The target is a plasmid stabilization protein. The site is a mostly helical surface that mixes aromatic and small nonpolar side chains with several charged ones, and the binder is an antibody Fv. None of these binders has been made or assayed, so every structure and binding effect here is a prediction.

Target sequence: MARVSFTPQAEADLYGIWSSIAADNVAAADGLYRRILHKVELAAAHPGLGAARPELSPTARILVEGRYIVIYEPQPDGVLVVAIVHGMRDVENWLS

Starting antibody: VH: QVQLQESGPGLVKPSQTLSLTCSFSGFSVNDPYQLLGWIRQPSGKGLEWLAYILANGQTIYNPSLKSRLTISKDTSKNQVSLKITSVTAADTAVYFCARRYNPENRYWGQGTLVTVSS VL: DIQMTQSTSSLSASVGDRVTITCRASQRIDNALAWYQQKPGKAVKLLIYYASSLKSGVPSRFSGSGSGTDYTLTISSLQQEDFATYFCQQDYKYPLTFGQGTKLEIK

HC and LC mark the antibody's heavy and light chains, and numbering runs sequentially along each chain, without an antibody numbering scheme. At the start, the HC loops cover target Y15 and W18 and reach across to D30, while LC CDR3 follows target A22 to A27 and LC CDR2 meets target R34. Each mutant is built on and compared with the parent, the best design so far.

The first edit, HC P32I, replaces a CDR1 proline that rests against target Y15. Predicted affinity is essentially unchanged, and the proline stays. Isoleucine lies against the same tyrosine, which suggests that this contact does not depend on the proline ring.

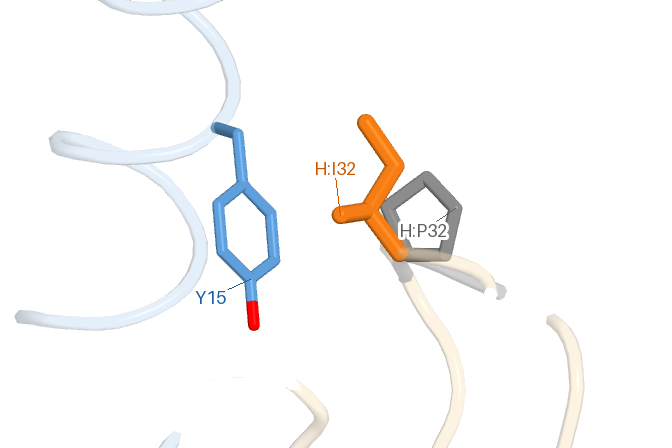
HC P32I beside target Y15, with the old side chain in gray, the new one in orange and target residues in blue. In every panel, a dashed line is a polar contact in that particular model; the description keeps to bonds found in a majority of the models.

LC D91R changes a CDR3 aspartate that touches target V26 and shares a backbone-to-backbone hydrogen bond with target A27. The edit is predicted to weaken binding severely and is dropped. The antibody can no longer be placed reliably, so there are no new contacts to inspect. A long side chain of opposite charge may be hard to accommodate where the two backbones come so close.

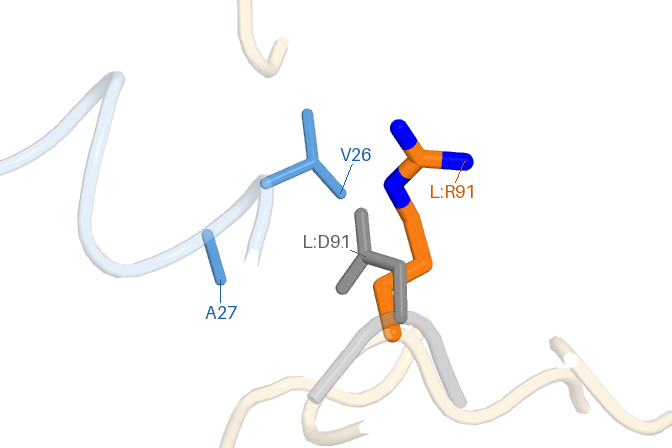
LC D91R laid onto the parent's pose, with target V26 and A27.

The next mutant combines HC L35I, HC A55L and LC Y92R. In the parent, HC L35 sits against target W18 and V26, HC A55 only grazes target Y15, and the backbone of LC Y92 hydrogen-bonds to target N25. Predicted affinity decreases sharply, and none of the edits is kept. No dependable binding geometry emerges. Altered branching beside the tryptophan, extra bulk in HC CDR2 or the new charge could each be responsible.

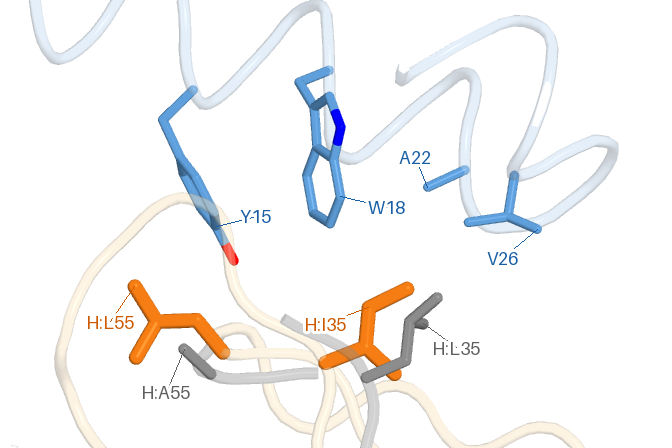
HC L35I and HC A55L with target Y15, W18, A22 and V26.

HC P32L comes paired with HC R100Y. The proline contacts target Y15, while the CDR3 arginine lies against target V26 and forms a salt bridge with target D30. Together they leave predicted affinity about where it was, so the parent stands. Leucine keeps the proline's contact, and tyrosine touches both of the arginine's partners, hydrogen-bonding to target D30. The backbone bond from LC D91 to target A27 is lost. A large hydrogen-bond donor can apparently stand in for the arginine, at least in this pairing.

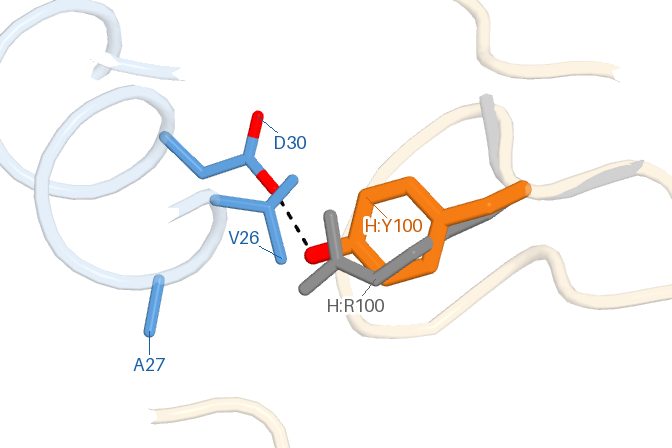
HC R100Y with target V26, A27 and D30.

HC N102L replaces a CDR3 asparagine that makes only glancing contact with target D30. This is predicted to strengthen binding, and the mutant becomes the parent. The leucine settles against target Y33. The likely gain is that a polar side chain with little to do gives way to a nonpolar one that covers part of an aromatic ring.

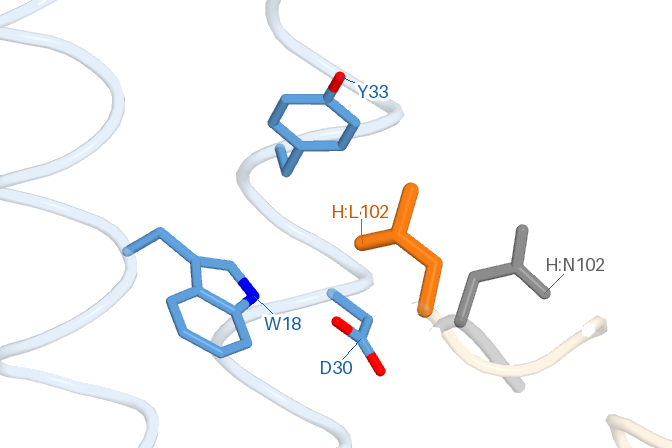
HC N102L with target W18, D30 and Y33.

In LC CDR3, Y94H alters a tyrosine that hydrogen-bonds to the backbone of target A22 and leans on target A23 and D24. Predicted affinity hardly moves, and the tyrosine is retained. Histidine preserves the hydrogen bond and the contact with target D24 but loses A23, so a smaller polar ring seems able to do most of the job.

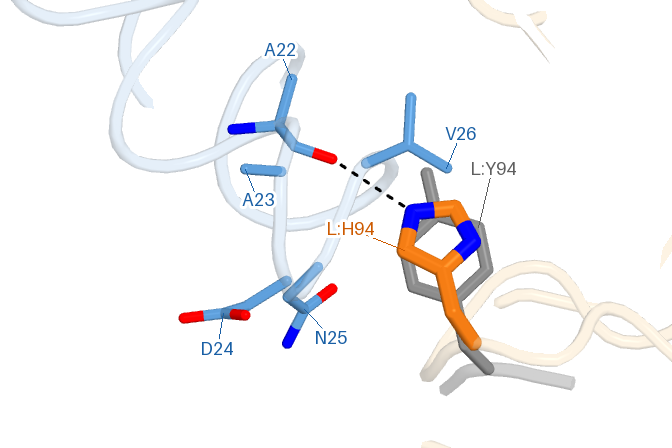
LC Y94H with target A22, A23, D24, N25 and V26.

HC Y33F is tried along with the reversion HC L102N. HC Y33 nestles among target L14, Y15, W18 and Y33 and hydrogen-bonds to the backbone of target Y15, while HC L102 touches target Y33. The pair is predicted to weaken binding and is set aside. Phenylalanine keeps the ring contacts but lacks the hydroxyl for the hydrogen bond, and asparagine returns to brushing target D30. Undoing the leucine could explain the decrease by itself, so the hydroxyl's worth remains uncertain.

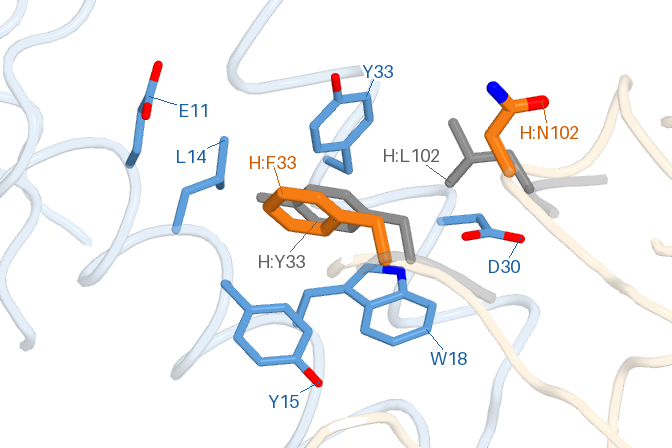
HC Y33F and HC L102N with target E11, L14, Y15, W18, D30 and Y33.

Another mutant carries HC R100A, LC N31D and LC K93G. Of the old residues, only the arginine engages the target steadily, at V26 and D30. There is a large decrease in predicted affinity, and the parent is kept. The modelled complex is too uncertain to read. Losing the salt bridge with nothing in its place is a plausible cause, though the LC edits, including a glycine that could loosen CDR3, may contribute.

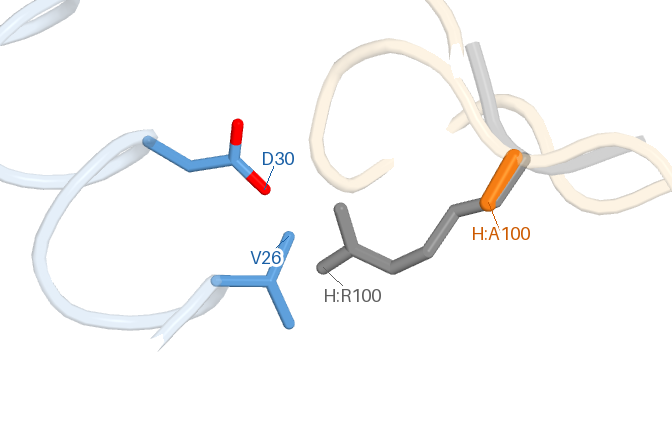
HC R100A laid onto the parent's pose, with target V26 and D30.

HC L35Y, HC I60V and LC Y50R arrive together. The leucine contacts target W18 and V26, the isoleucine target A23, and the tyrosine target R34. This combination is predicted to weaken binding greatly and goes no further. With no trustworthy pose, I can only suggest that tyrosine crowds the leucine's space or that the new arginine repels target R34.

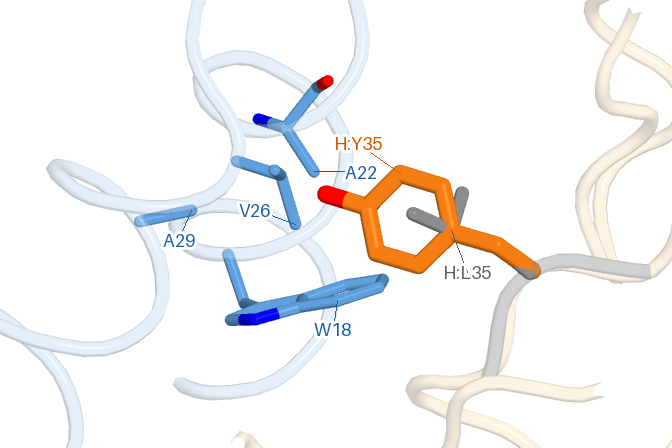
HC L35Y laid onto the parent's pose, with target W18, A22, V26 and A29.

Next, HC L54I changes a CDR2 leucine lying against target S19, and HC R100T changes the arginine that meets target V26 and D30. Predicted affinity decreases steeply, so both are discarded. The antibody finds no well-defined placement. Threonine is probably too short to reach target D30 as arginine and tyrosine do, but its effect cannot be separated from the isoleucine's.

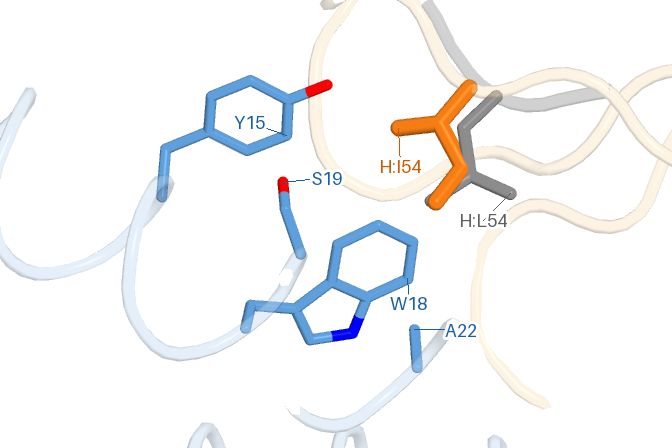
HC L54I with target Y15, W18, S19 and A22.

HC Q34Y replaces a CDR1 glutamine that just skims target W18. On its own it is predicted to weaken binding substantially, and the glutamine stays. The tyrosine makes no lasting target contact, and the antibody shifts. HC L54 gains contact with target A23, HC R100 with target W18, and HC Y101 with target Y15. Meanwhile HC P32 leaves target Y15, and HC Y33 loses both its hydrogen bond and its contact with target W18. The bulky ring probably disturbs the seating of CDR1, which the new contacts do not make up for.

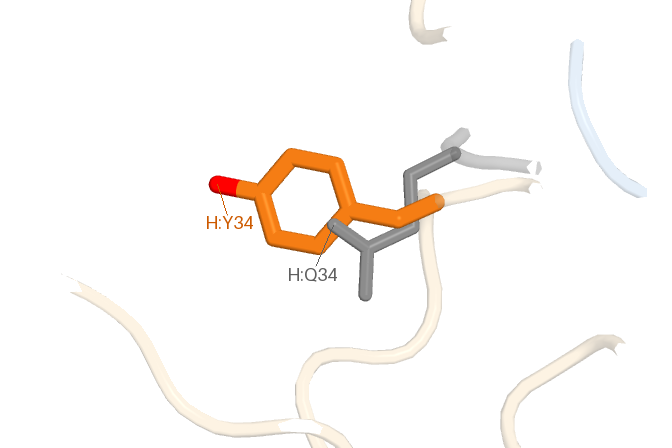
HC Q34Y, with the parent laid onto the mutant's pose and no target residue near enough to draw.

HC N30D is combined with LC Y50E. The asparagine has no steady target partner, and the tyrosine rests on target R34. Predicted affinity increases, and both edits pass into the new parent. LC E50 forms a salt bridge with target R34, while HC D30 still makes no steady contact. Elsewhere, the backbone of HC N56 regains a hydrogen bond to target Y15, and LC D91 loses its bond to target A27. The charge pair is the most direct explanation, although neither edit is tested alone.

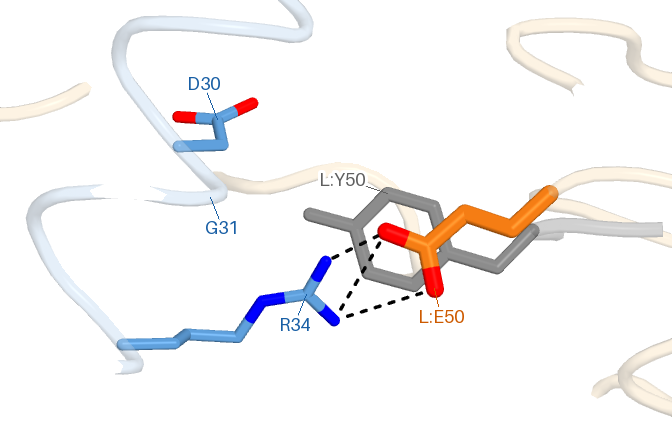
LC Y50E with target D30, G31 and R34.

HC Y33W and LC D91L change, respectively, the tyrosine set among target L14, Y15, W18 and Y33 and the aspartate touching target V26. The mutant is predicted to weaken binding a great deal and is not adopted. Tryptophan keeps those neighbours but loses the hydrogen bond to the backbone of target Y15. HC L54 also parts from target W18, and HC N56 from target Y15. LC L91 recovers the backbone bond to target A27 but gives up V26. The larger ring may push HC CDR2 away, though the leucine could share the blame.

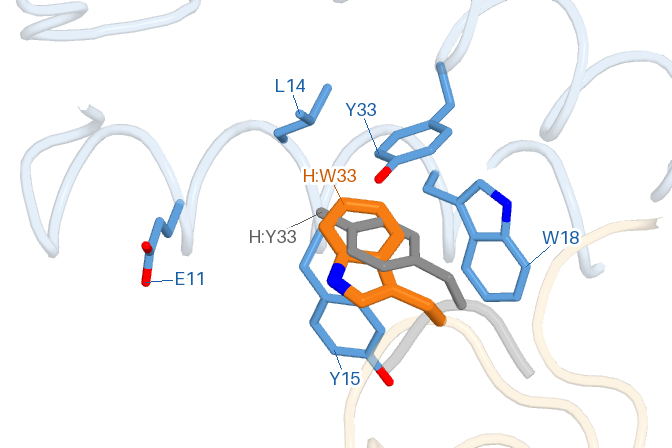
HC Y33W with target E11, L14, Y15, W18 and Y33.

Then come HC D31E, HC P32R and LC Y92N. The aspartate has no regular target contact, the proline touches target Y15, and the tyrosine bonds through its backbone to target N25. The set is predicted to strengthen binding and is carried forward. HC R32 still touches target Y15, LC N92 keeps the backbone bond, and HC E31 remains unengaged. The contacts therefore do not explain the gain, and no single edit can be credited.

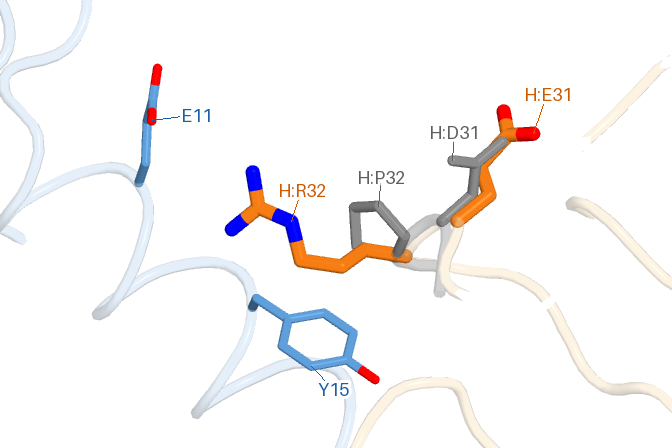
HC P32R and HC D31E with target E11 and Y15.

LC D91W puts tryptophan in place of the aspartate lying against target V26. Predicted affinity decreases, and the aspartate remains. Tryptophan touches the same valine and gains no other partner. Arginine, leucine and tryptophan all add bulk and remove a negative charge here, so either property may matter.

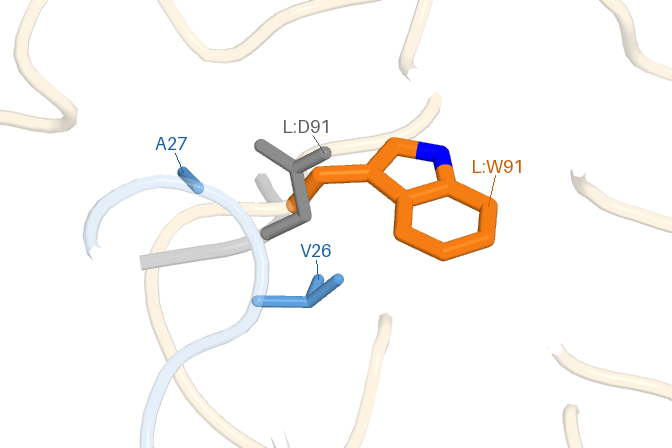
LC D91W with target V26 and A27.

The best design overall is thus the parent carrying HC N30D, D31E, P32R and N102L with LC Y50E and Y92N. Its predicted affinity is greatly increased over the start, and its interface is modelled with confidence. In this complex, the salt bridge to target R34 comes from HC E104 rather than LC E50.

Final antibody: VH: QVQLQESGPGLVKPSQTLSLTCSFSGFSVDERYQLLGWIRQPSGKGLEWLAYILANGQTIYNPSLKSRLTISKDTSKNQVSLKITSVTAADTAVYFCARRYLPENRYWGQGTLVTVSS VL: DIQMTQSTSSLSASVGDRVTITCRASQRIDNALAWYQQKPGKAVKLLIYEASSLKSGVPSRFSGSGSGTDYTLTISSLQQEDFATYFCQQDNKYPLTFGQGTKLEIK

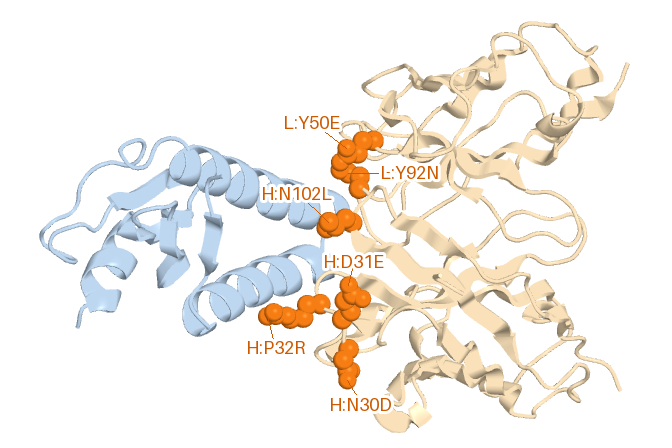
The whole final complex, with the target in pale blue, the antibody in pale orange and the side chains that differ from the start as orange spheres.

The predictions favor a binder that covers the target's aromatic patch with well-fitting side chains. Tyrosine at HC 33 sits at the centre, against target L14, Y15, W18 and Y33, with leucines at HC 35 and 54 beside target W18. Leucine at HC 102 adds cover on target Y33 and is the only gain traced to a single edit. For the charged residues, the predictions favor a long hydrogen-bond donor at HC 100 facing target D30, and acidic side chains near target R34. Along target A22 to V26, they favor aspartate at LC 91 and a hydrogen-bonding ring at LC 94. HC 32 accepts varied side chains, and LC 92 makes its bond through the backbone with either tyrosine or asparagine.

The predictions argue most clearly against a bulky ring at HC 34 and large replacements at LC 91. With less certainty, because these edits come in combinations, they also disfavor shortening HC 100, replacing the tyrosine at HC 33, reshaping the leucines at HC 35 and 54, and placing a positive charge opposite target R34.